# Mutating a nanobody against S-adenosylmethionine tRNA ribosyltransferase

The target was S-adenosylmethionine tRNA ribosyltransferase from Burkholderiales.

Target sequence: MTPGRKPGAQPVADSTIEECLFGLLAQRCEGATVCPSDVARALVADADRWRALMPQVRQVAQRLAQDKRLRVTRKGVPVDATSRGGPIRLGRPDKS

Starting nanobody, numbered sequentially along the chain: QVQLVESGGALVQPGGSLRLSCAASGFTIHYVVMRWYRQAPGKEREWVAGIGSIVGRTSYEDSVKGRFTISRDDARNTVYLQMNSLKPEDTAVYYCAADVLGRGRNPRLPTYWGQGTQVTVSS

Computed backbone of the complex, before any changes:
């Protein structure tokens, strides 16, 4: 049983995930990427609990990609952020 | 260069309070997961508390919940650990650690550690 409270600010809002993701990208040079686990680990300092956030991070990333605000790739190829098939990278949208 | 400097360790009586500081240089703590660890004599280093990047969500090891509070001051680039209701079992060297995620293109950059500060809780 988790000791934290269920309602209110305890869950991680999608907007908080978005803020963290773009904050991480803003620290990096143009063209750099992060992975979904970088975002989850940044938001959840408990080393044992950040993985539970991974599905939500991927869904937020997919929504941002559909809105053209994020580029999601696997081995350099655009993919659905929620698809199976190995690690993905989250980056700034292409300018061209 | 990354540097973490802990301070504030002291000898205190049981039930007392103490605030530890971890001053960081070479990076901006707002974007980094910061953690406190402790190591008692003859024991392995254990995680105590952490504060996430950006939003600053906090988490605590069960034995310190309700007694310890991690916080950060972005303007001073410093992380704090407020320790209340101290017990002899809290006696340890306390270490600040930074997990500098996403710095450059090398996600395997090691966690950076401070030198440690001694906290002793004794009559």
């Amino acid at each position: 049983m988790t000791p934290g409270r269920k309602p209110g600010a305890q869950p991680v809002a999608d907007s908080t995930i978005e803020e963290c993701l773009f904050g991480l990208l803003a620290q990096r040079c143009e063209g750099a990427t992060v992975c979904p686990s970088d975002v989850a680990r940044a938001l959840v300092a408990d080393a044992d609990r950040w993985r539970a956030l991974m599905p939500q991070v991927r869904q937020v990333a997919q929504r941002l990609a559909q809105d053209k605000r994020l580029r999601v790739t696997r081995k350099g190829v655009p993919v659905d952020a929620t698809s199976r098939g190995g690690p993905i990278r989250l980056g700034r949208p292409d300018k061209s | 260069q990354v540097q973490l400097v802990e301070s504030g360790g002291a000898l205190v009586q049981p039930g007392g309070s103490l605030r530890l500081s971890c001053a960081a240089s070479g990076f901006t703590i707002h974007y980094v997961v910061m953690r406190w660890y402790r190591q008692a004599p003859g024991k392995e280093r254990e995680w105590v508390a952490g504060i996430g990047s950006i939003v600053g969500r906090t988490s605590y090891e069960d034995s310190v919940k309700g007694r310890f509070t991690i916080s950060r001051d972005d303007a001073r680039n410093t992380v704090y650990l407020q320790m209340n209701s101290l017990k002899p079992e809290d006696t340890a060297v306390y270490y600040c650690a930074a997990d500098v995620l996403g710095r450059g293109r090398n996600p395997r950059l090691p966690t950076y550690w401070g030198q440690g500060t001694q906290v002793t809780v004794s009559s």

Every structure and outcome here was predicted by a model, and none was measured.

## Candidate 1

The mutations were p.Gly52Ala in CDR2 and p.Gly102Asn in CDR3. Gly52 only grazed target Ala42 and Ala45, while the Gly102 backbone hydrogen-bonded to target Arg28. The prediction was a better binder, and the pair entered the baseline.

Ala52 now rested against target Leu43, and Asn102 kept the backbone bond. The nanobody shifted, its Arg35 gaining a bond to the target's Val44 backbone as its Ser59 lost one to the target's Asp46 backbone. The added methyl may have filled a small gap, though neither mutation was tested alone.

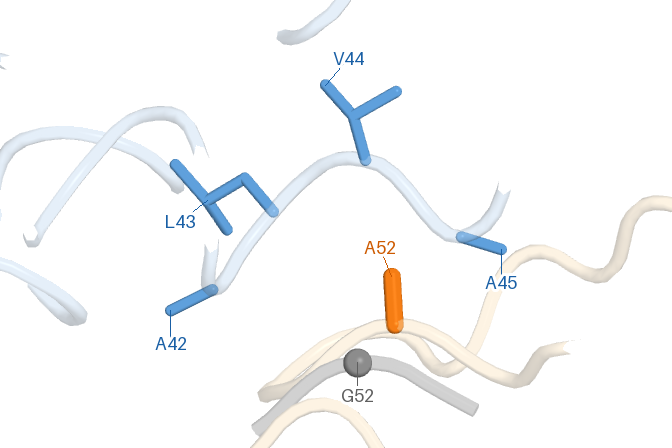
The p.Gly52Ala site, with the old residue in gray, the new side chain in orange, and target Ala42, Leu43, Val44 and Ala45 in blue. Here and below, any dashes link polar atoms that lie close in one sampled model; the text goes by what most predictions agree on, which may be fewer bonds.

## Candidate 2

The mutation p.Arg108Tyr changed a CDR3 residue that had no persistent contact with the target. In this variant, the binder's predicted hold was essentially unchanged, and the baseline stood.

Tyr108 did not engage the target either, which probably explains why trading a charge for a ring mattered so little.

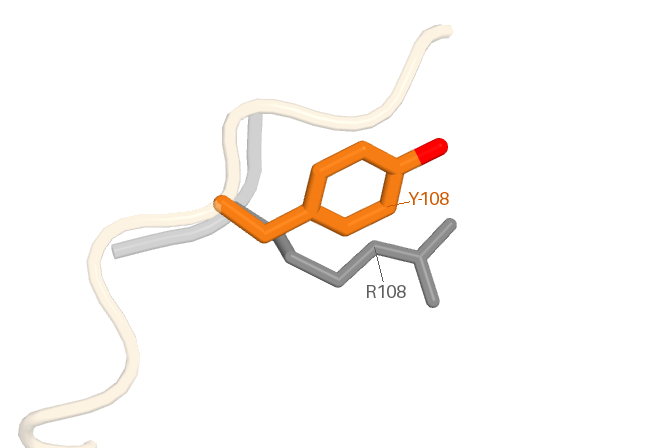
The p.Arg108Tyr site, with no target residue near enough to be drawn.

## Candidate 3

In CDR2, p.Ser59Leu replaced a serine lying against target Ala45 and Asp46. The variant's predicted affinity sank far below the baseline, and it was dropped.

The nanobody could no longer be placed reliably on the target. I suspect that position 59 sat too close to this target loop to accommodate a bulky, branched side chain.

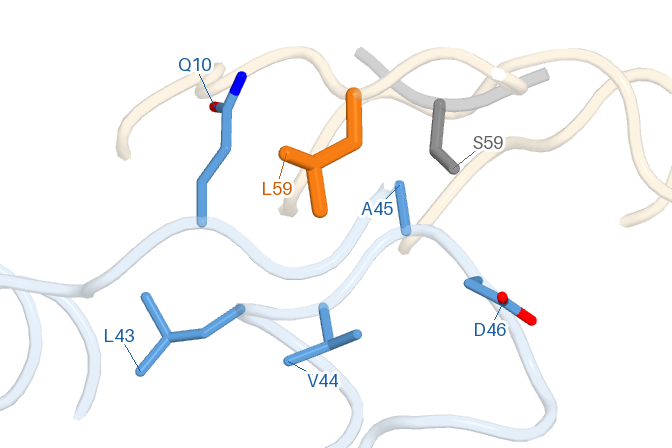
The p.Ser59Leu site with target Gln10 and Leu43 through Asp46.

## Candidate 4

This candidate paired p.Arg35Phe in CDR1 with p.Gly104Trp in CDR3. Arg35 hydrogen-bonded to the backbone of target Val44 and Ala45 and touched target Ala47; the Gly104 backbone bonded to target Arg28. With both mutations, the binder was expected to bind much less tightly, and neither was kept.

Phe35 still touched target Ala47, but a phenyl ring cannot replace arginine's hydrogen bonds. Trp104 found no steady partner, and neighbouring CDR3 residues lost contacts with target Arg28 and Cys29. Either disruption could have caused the decline.

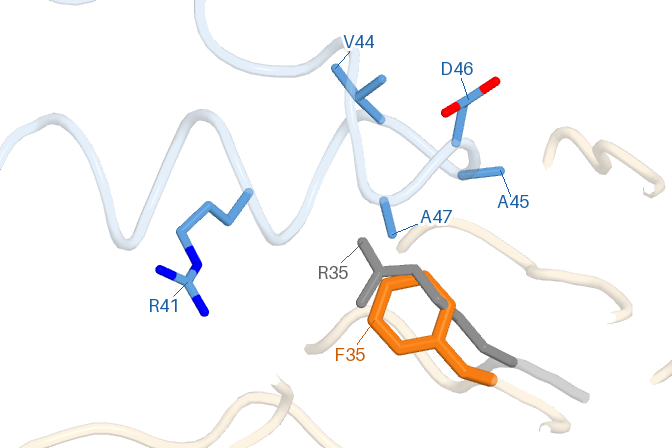
The p.Arg35Phe site with target Arg41 and Val44 through Ala47.

## Candidate 5

Both p.Asn102Glu and p.Leu109Thr lay in CDR3. The Asn102 backbone bonded to target Arg28, and Leu109 leaned on target Asp38 and Arg41. The variant was predicted to bind less strongly and was set aside.

Thr109 gained a hydrogen bond to target Asp38, but Glu102 hardly reached target Arg28 despite the complementary charge. Binder Arg103 and Arg105 also lost their bonds to the backbone of target Cys29 and Glu30. The new polar contact apparently could not pay for a loosened loop.

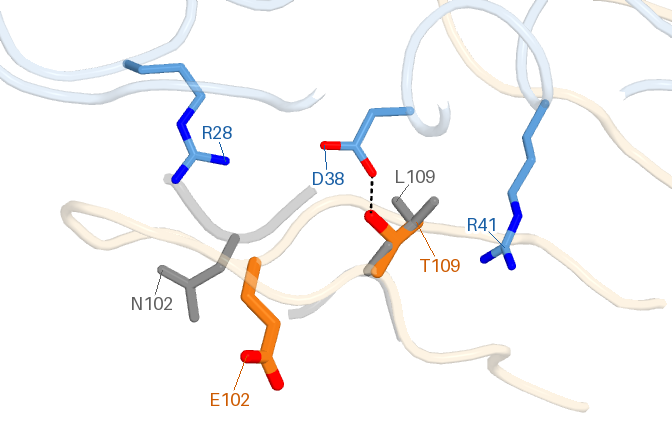
The p.Leu109Thr and p.Asn102Glu sites with target Arg28, Asp38 and Arg41.

## Candidate 6

Here p.Ser59Lys came with p.Arg103Trp in CDR3. Ser59 lay against target Ala45 and Asp46, and Arg103 paired backbone to backbone with target Cys29. Carrying these mutations, the modelled complex appeared far less stable than the baseline, which stayed.

No trustworthy binding geometry emerged. Crowding at position 59 would fit the earlier leucine result, although the tryptophan may have contributed.

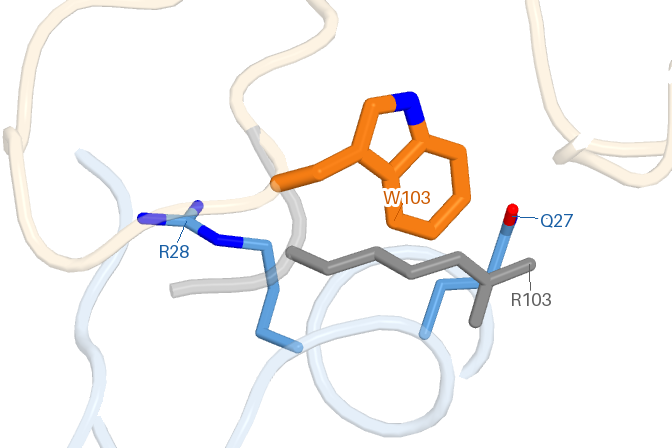
The p.Arg103Trp site with target Gln27 and Arg28.

## Candidate 7

Next came p.Ile54Arg in CDR2 and p.Arg103Lys. Ile54 sat on a target helix at Thr16, Glu19 and Cys20, while Arg103 made its main-chain bond to target Cys29. The prediction was a much worse binder, and the pair was discarded.

There was no dependable placement to inspect. Since lysine is a conservative replacement for arginine, I would look first at the long, charged side chain replacing a compact hydrophobe at 54, but the effects were not separated.

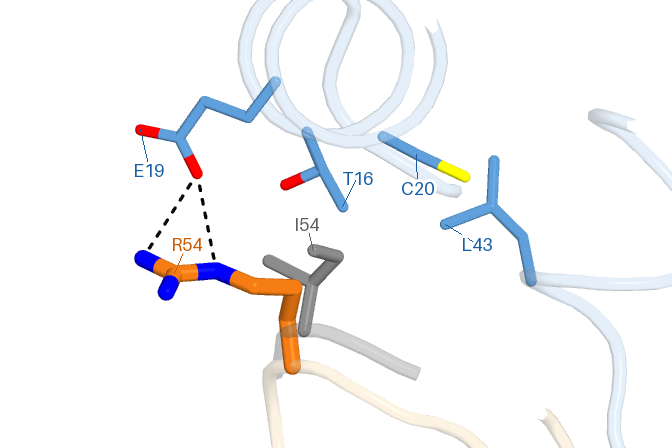
The p.Ile54Arg site with target Thr16, Glu19, Cys20 and Leu43.

## Candidate 8

The mutations p.Leu101Asn and p.Asn102Asp altered adjacent CDR3 residues. Leu101 nestled among target Leu24, Arg28 and Asp38, and the Asn102 backbone bonded to that same arginine. In this variant, the binder's computed hold was weaker, so the baseline remained.

Asn101 hydrogen-bonded to target Arg28 but gave up the leucine's other partners. Asp102 disengaged, and binder Arg103 lost its bond to target Cys29. Lost hydrophobic packing may have mattered, and once again an acid at 102 formed no salt bridge.

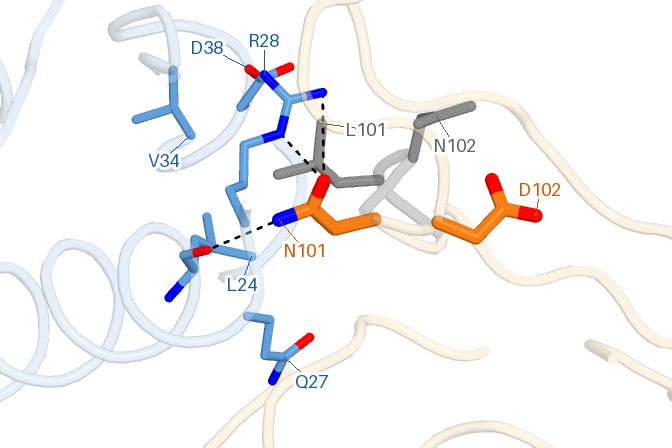
The p.Leu101Asn and p.Asn102Asp sites with target Leu24, Gln27, Arg28, Val34 and Asp38.

## Candidate 9

In CDR1, p.Val33Ala shortened a side chain that pressed against target Arg41 and Ala42. The variant's predicted affinity rose far above the baseline, and the mutation was carried forward.

Ala33 retained the contact with target Ala42, and binder Leu101 now also reached target Val34. Valine's branched side chain may have propped the surfaces apart, with alanine letting the surrounding loops settle against the target.

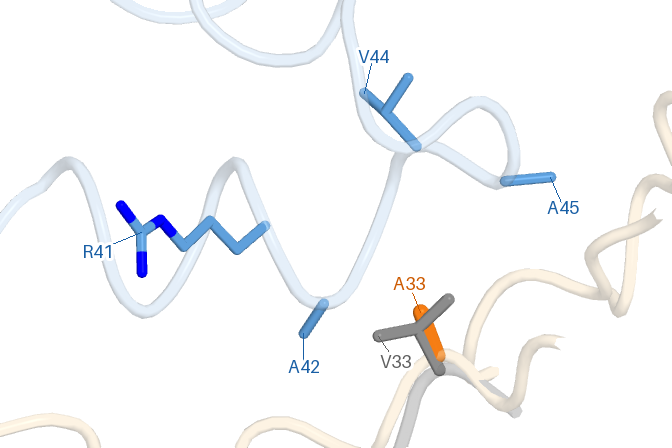
The p.Val33Ala site with target Arg41, Ala42, Val44 and Ala45.

## Candidate 10

This candidate combined p.Tyr31Leu in CDR1 with p.Leu101Tyr, p.Asn102Ile and p.Gly104Tyr. Tyr31 covered target Gly23 and Gln27, and Leu101 touched target Leu24, Arg28, Val34 and Asp38. Asn102 and Gly104 bonded to target Arg28 through their backbones, Asn102 by now through its side chain too. With these mutations, the binder was expected to bind much less tightly, and none was retained.

Leu31 preserved the tyrosine's contacts, and Tyr104 kept its backbone bond. However, Tyr101 lost target Leu24 and Val34, Ile102 let go, and CDR3's bonds to the target backbone from Cys29 to Gly31 disappeared. That pointed toward CDR3 without singling out a mutation.

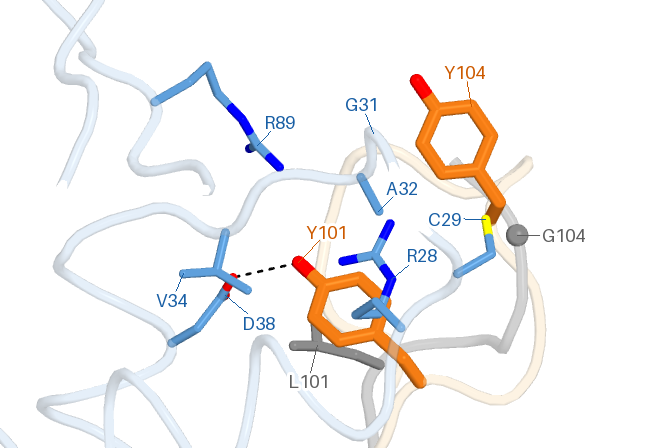
The p.Leu101Tyr and p.Gly104Tyr sites with target residues including Arg28, Cys29, Val34 and Asp38.

## Candidate 11

The mutations were p.Ala33Ile and p.Ile54Ser. Ala33 touched target Ala42, and Ile54 rested on target Thr16, Glu19 and Cys20. The variant was predicted to bind far less strongly and went no further.

Its position on the target was uncertain. Branched bulk at 33 would plausibly obstruct the fit, as valine seemed to, while serine at 54 offered little hydrophobic surface to the helix.

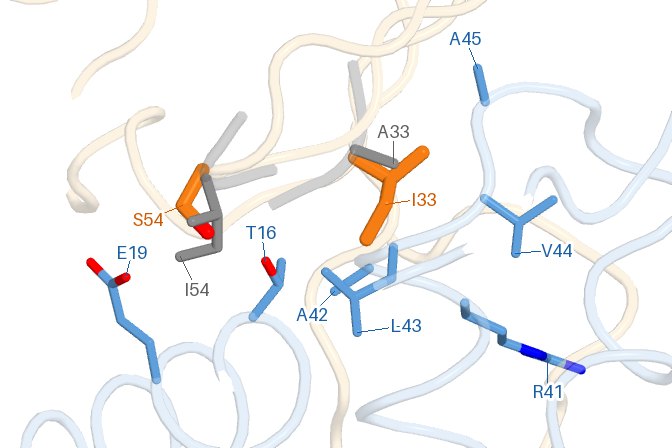
The p.Ile54Ser and p.Ala33Ile variant laid onto the earlier design's pose, with target residues including Thr16, Glu19, Arg41 and Ala42.

## Candidate 12

The reversions p.Ala33Val and p.Ala52Gly accompanied p.Ser53Ala in CDR2 and p.Arg105Gly in CDR3. Ala33 and Ala52 touched target Ala42 and Leu43, respectively, and Ser53 hydrogen-bonded to target Ala42. Arg105 bonded to the backbone of target Glu30 and Gly31 and reached target Ala32. Carrying this set, the modelled complex appeared far less stable than the baseline, which was kept.

The nanobody shifted, Gly105 had no lasting contact, and Gly52 no longer met target Leu43. Binder Arg35 lost its bonds to target Arg41 and Val44, though Ala53 kept its own main-chain bond. Restoring valine probably contributed, given candidate 9, and the glycines may have compounded the loss.

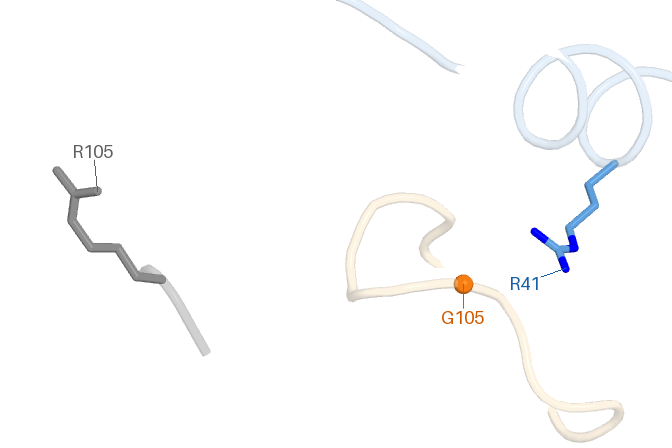
The p.Arg105Gly site with target Arg41, the old binder laid onto the new pose.

## Candidate 13

Here the mutations were p.Tyr31Asn, p.Arg35Met, p.Ile54Trp and p.Arg105Leu. Tyr31 and Ile54 lay along the target's helical stretch from Thr16 to Gln27. Arg35 bonded to the target backbone at Arg41, Val44 and Ala45, as Arg105 did at Glu30 and Gly31. The prediction was a much worse binder, leaving the baseline in place.

No reliable complex was available to apportion blame. Neither methionine nor leucine can donate arginine's side-chain hydrogen bonds, which offers one plausible explanation.

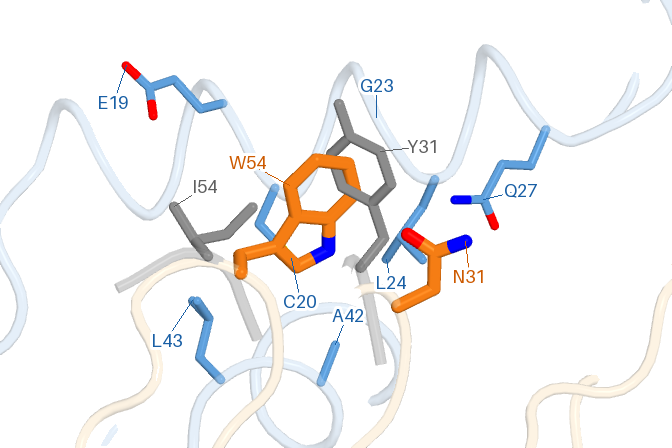
The p.Ile54Trp and p.Tyr31Asn sites with target residues including Glu19, Cys20, Gly23 and Gln27.

## Candidate 14

This candidate spanned the CDRs with p.Val32Trp, p.Arg35Trp, p.Gly50His and p.Arg103Tyr. Val32 and Gly50 merely brushed target Ala42 and Ala45, respectively. Arg35 held the target backbone at Arg41, Val44 and Ala45, and Arg103 held it at Cys29. In this variant, the binder's predicted hold was far weaker, and the set was dropped.

The nanobody found no convincing seat. Several added rings may have overfilled a close interface, besides removing the guanidinium group at 35.

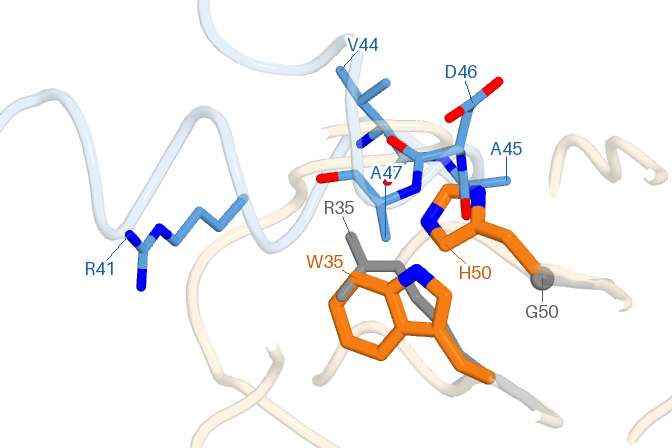
The p.Arg35Trp and p.Gly50His sites, with the variant laid onto the earlier design's pose beside target Arg41 and Val44 through Ala47.

## Candidate 15

In CDR2, p.Thr58Ile replaced a residue that only skimmed target Ala45. The variant's predicted affinity fell below the baseline, and it was not kept.

Ile58 remained just as peripheral, and the contacts did not explain the decline. Binder Asp99 even gained a salt bridge to target Arg41, as it had in candidates 4 and 8, both also predicted to be weaker.

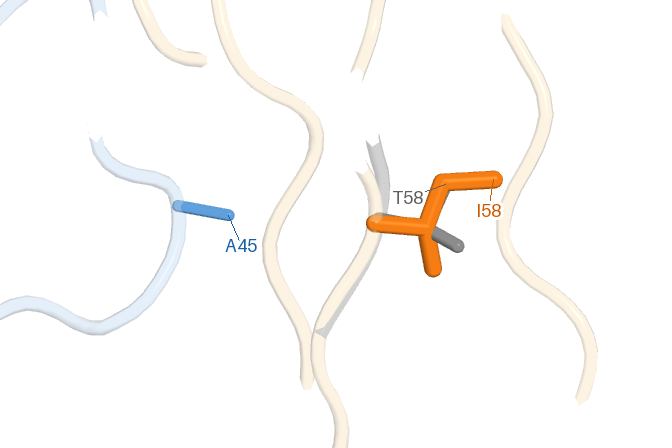
The p.Thr58Ile site with target Ala45.

## Candidate 16

The CDR1 mutations p.Tyr31Phe and p.Val32Thr joined p.Ser53Ala and p.Arg57Gly in CDR2. Tyr31 lay on target Gly23 and Gln27, and Arg57 on target Gln10. Val32 grazed target Ala42, to which Ser53 bonded through both backbone and hydroxyl. With these mutations, the binder was expected to bind more tightly, and it became the baseline.

Phe31 kept target Gly23, Ala53 kept the main-chain bond and packing with target Ala42, and Thr32 and Gly57 made only glancing contact. Binder Ser59 regained target Asp46. Trimming side chains may have eased the fit, but the contacts gave no clear explanation, and no mutation could take sole credit.

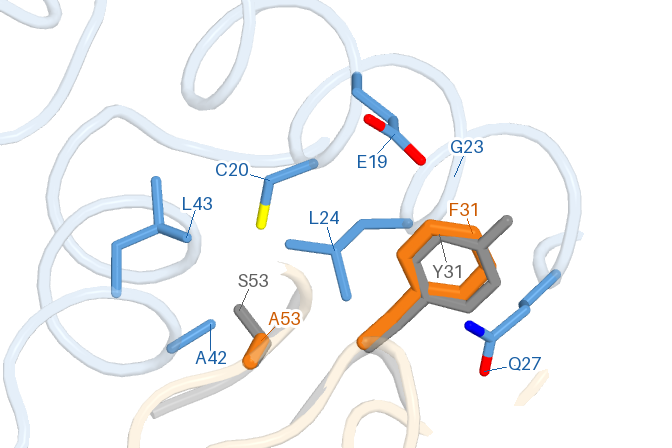
The p.Tyr31Phe and p.Ser53Ala sites with target residues including Gly23, Gln27, Ala42 and Leu43.

## What this target wants from a binder

The best design was candidate 16, carrying p.Tyr31Phe, p.Val32Thr, p.Val33Ala, p.Gly52Ala, p.Ser53Ala, p.Arg57Gly and p.Gly102Asn. It had a confidently modelled interface and was predicted to bind far better than the starting nanobody.

Final sequence: QVQLVESGGALVQPGGSLRLSCAASGFTIHFTAMRWYRQAPGKEREWVAGIAAIVGGTSYEDSVKGRFTISRDDARNTVYLQMNSLKPEDTAVYYCAADVLNRGRNPRLPTYWGQGTQVTVSS

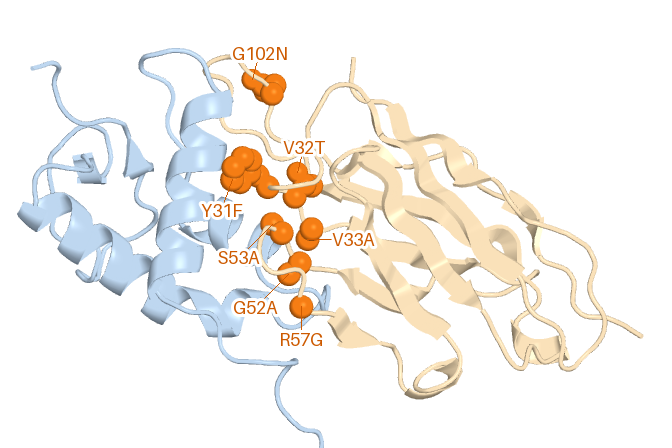
The final complex, with the target pale blue, the binder pale orange, and side chains differing from the start as orange spheres.

The predictions favored small binder residues facing target Ala42 through Asp46: alanine at 33, 52 and 53, and serine at 59. Single mutations supported this at 33 and 59; the rest came from combinations. Hydrophobic side chains supplied the surrounding packing, with binder Phe31 and Ile54 on the target helix around Cys20 and Gly23, Leu101 and Leu109 near target Asp38, and framework Trp47 against target Asp46 and Ala47.

They also favored hydrogen bonds to the target's backbone, from the side chains of binder Arg35 and Arg105 and the main chain at 53 and 103. Target Arg28 was best met by the CDR3 backbone at 102, 104 and 106, together with the neutral amide of Asn102.

The predictions argued against bulk at binder positions 33 and 59 and against isoleucine at 58. With less certainty, because the mutations came in groups, they also disfavored acids at 102, large rings at 101, 103 or 104, and replacing binder Arg35, Ile54 or Arg105.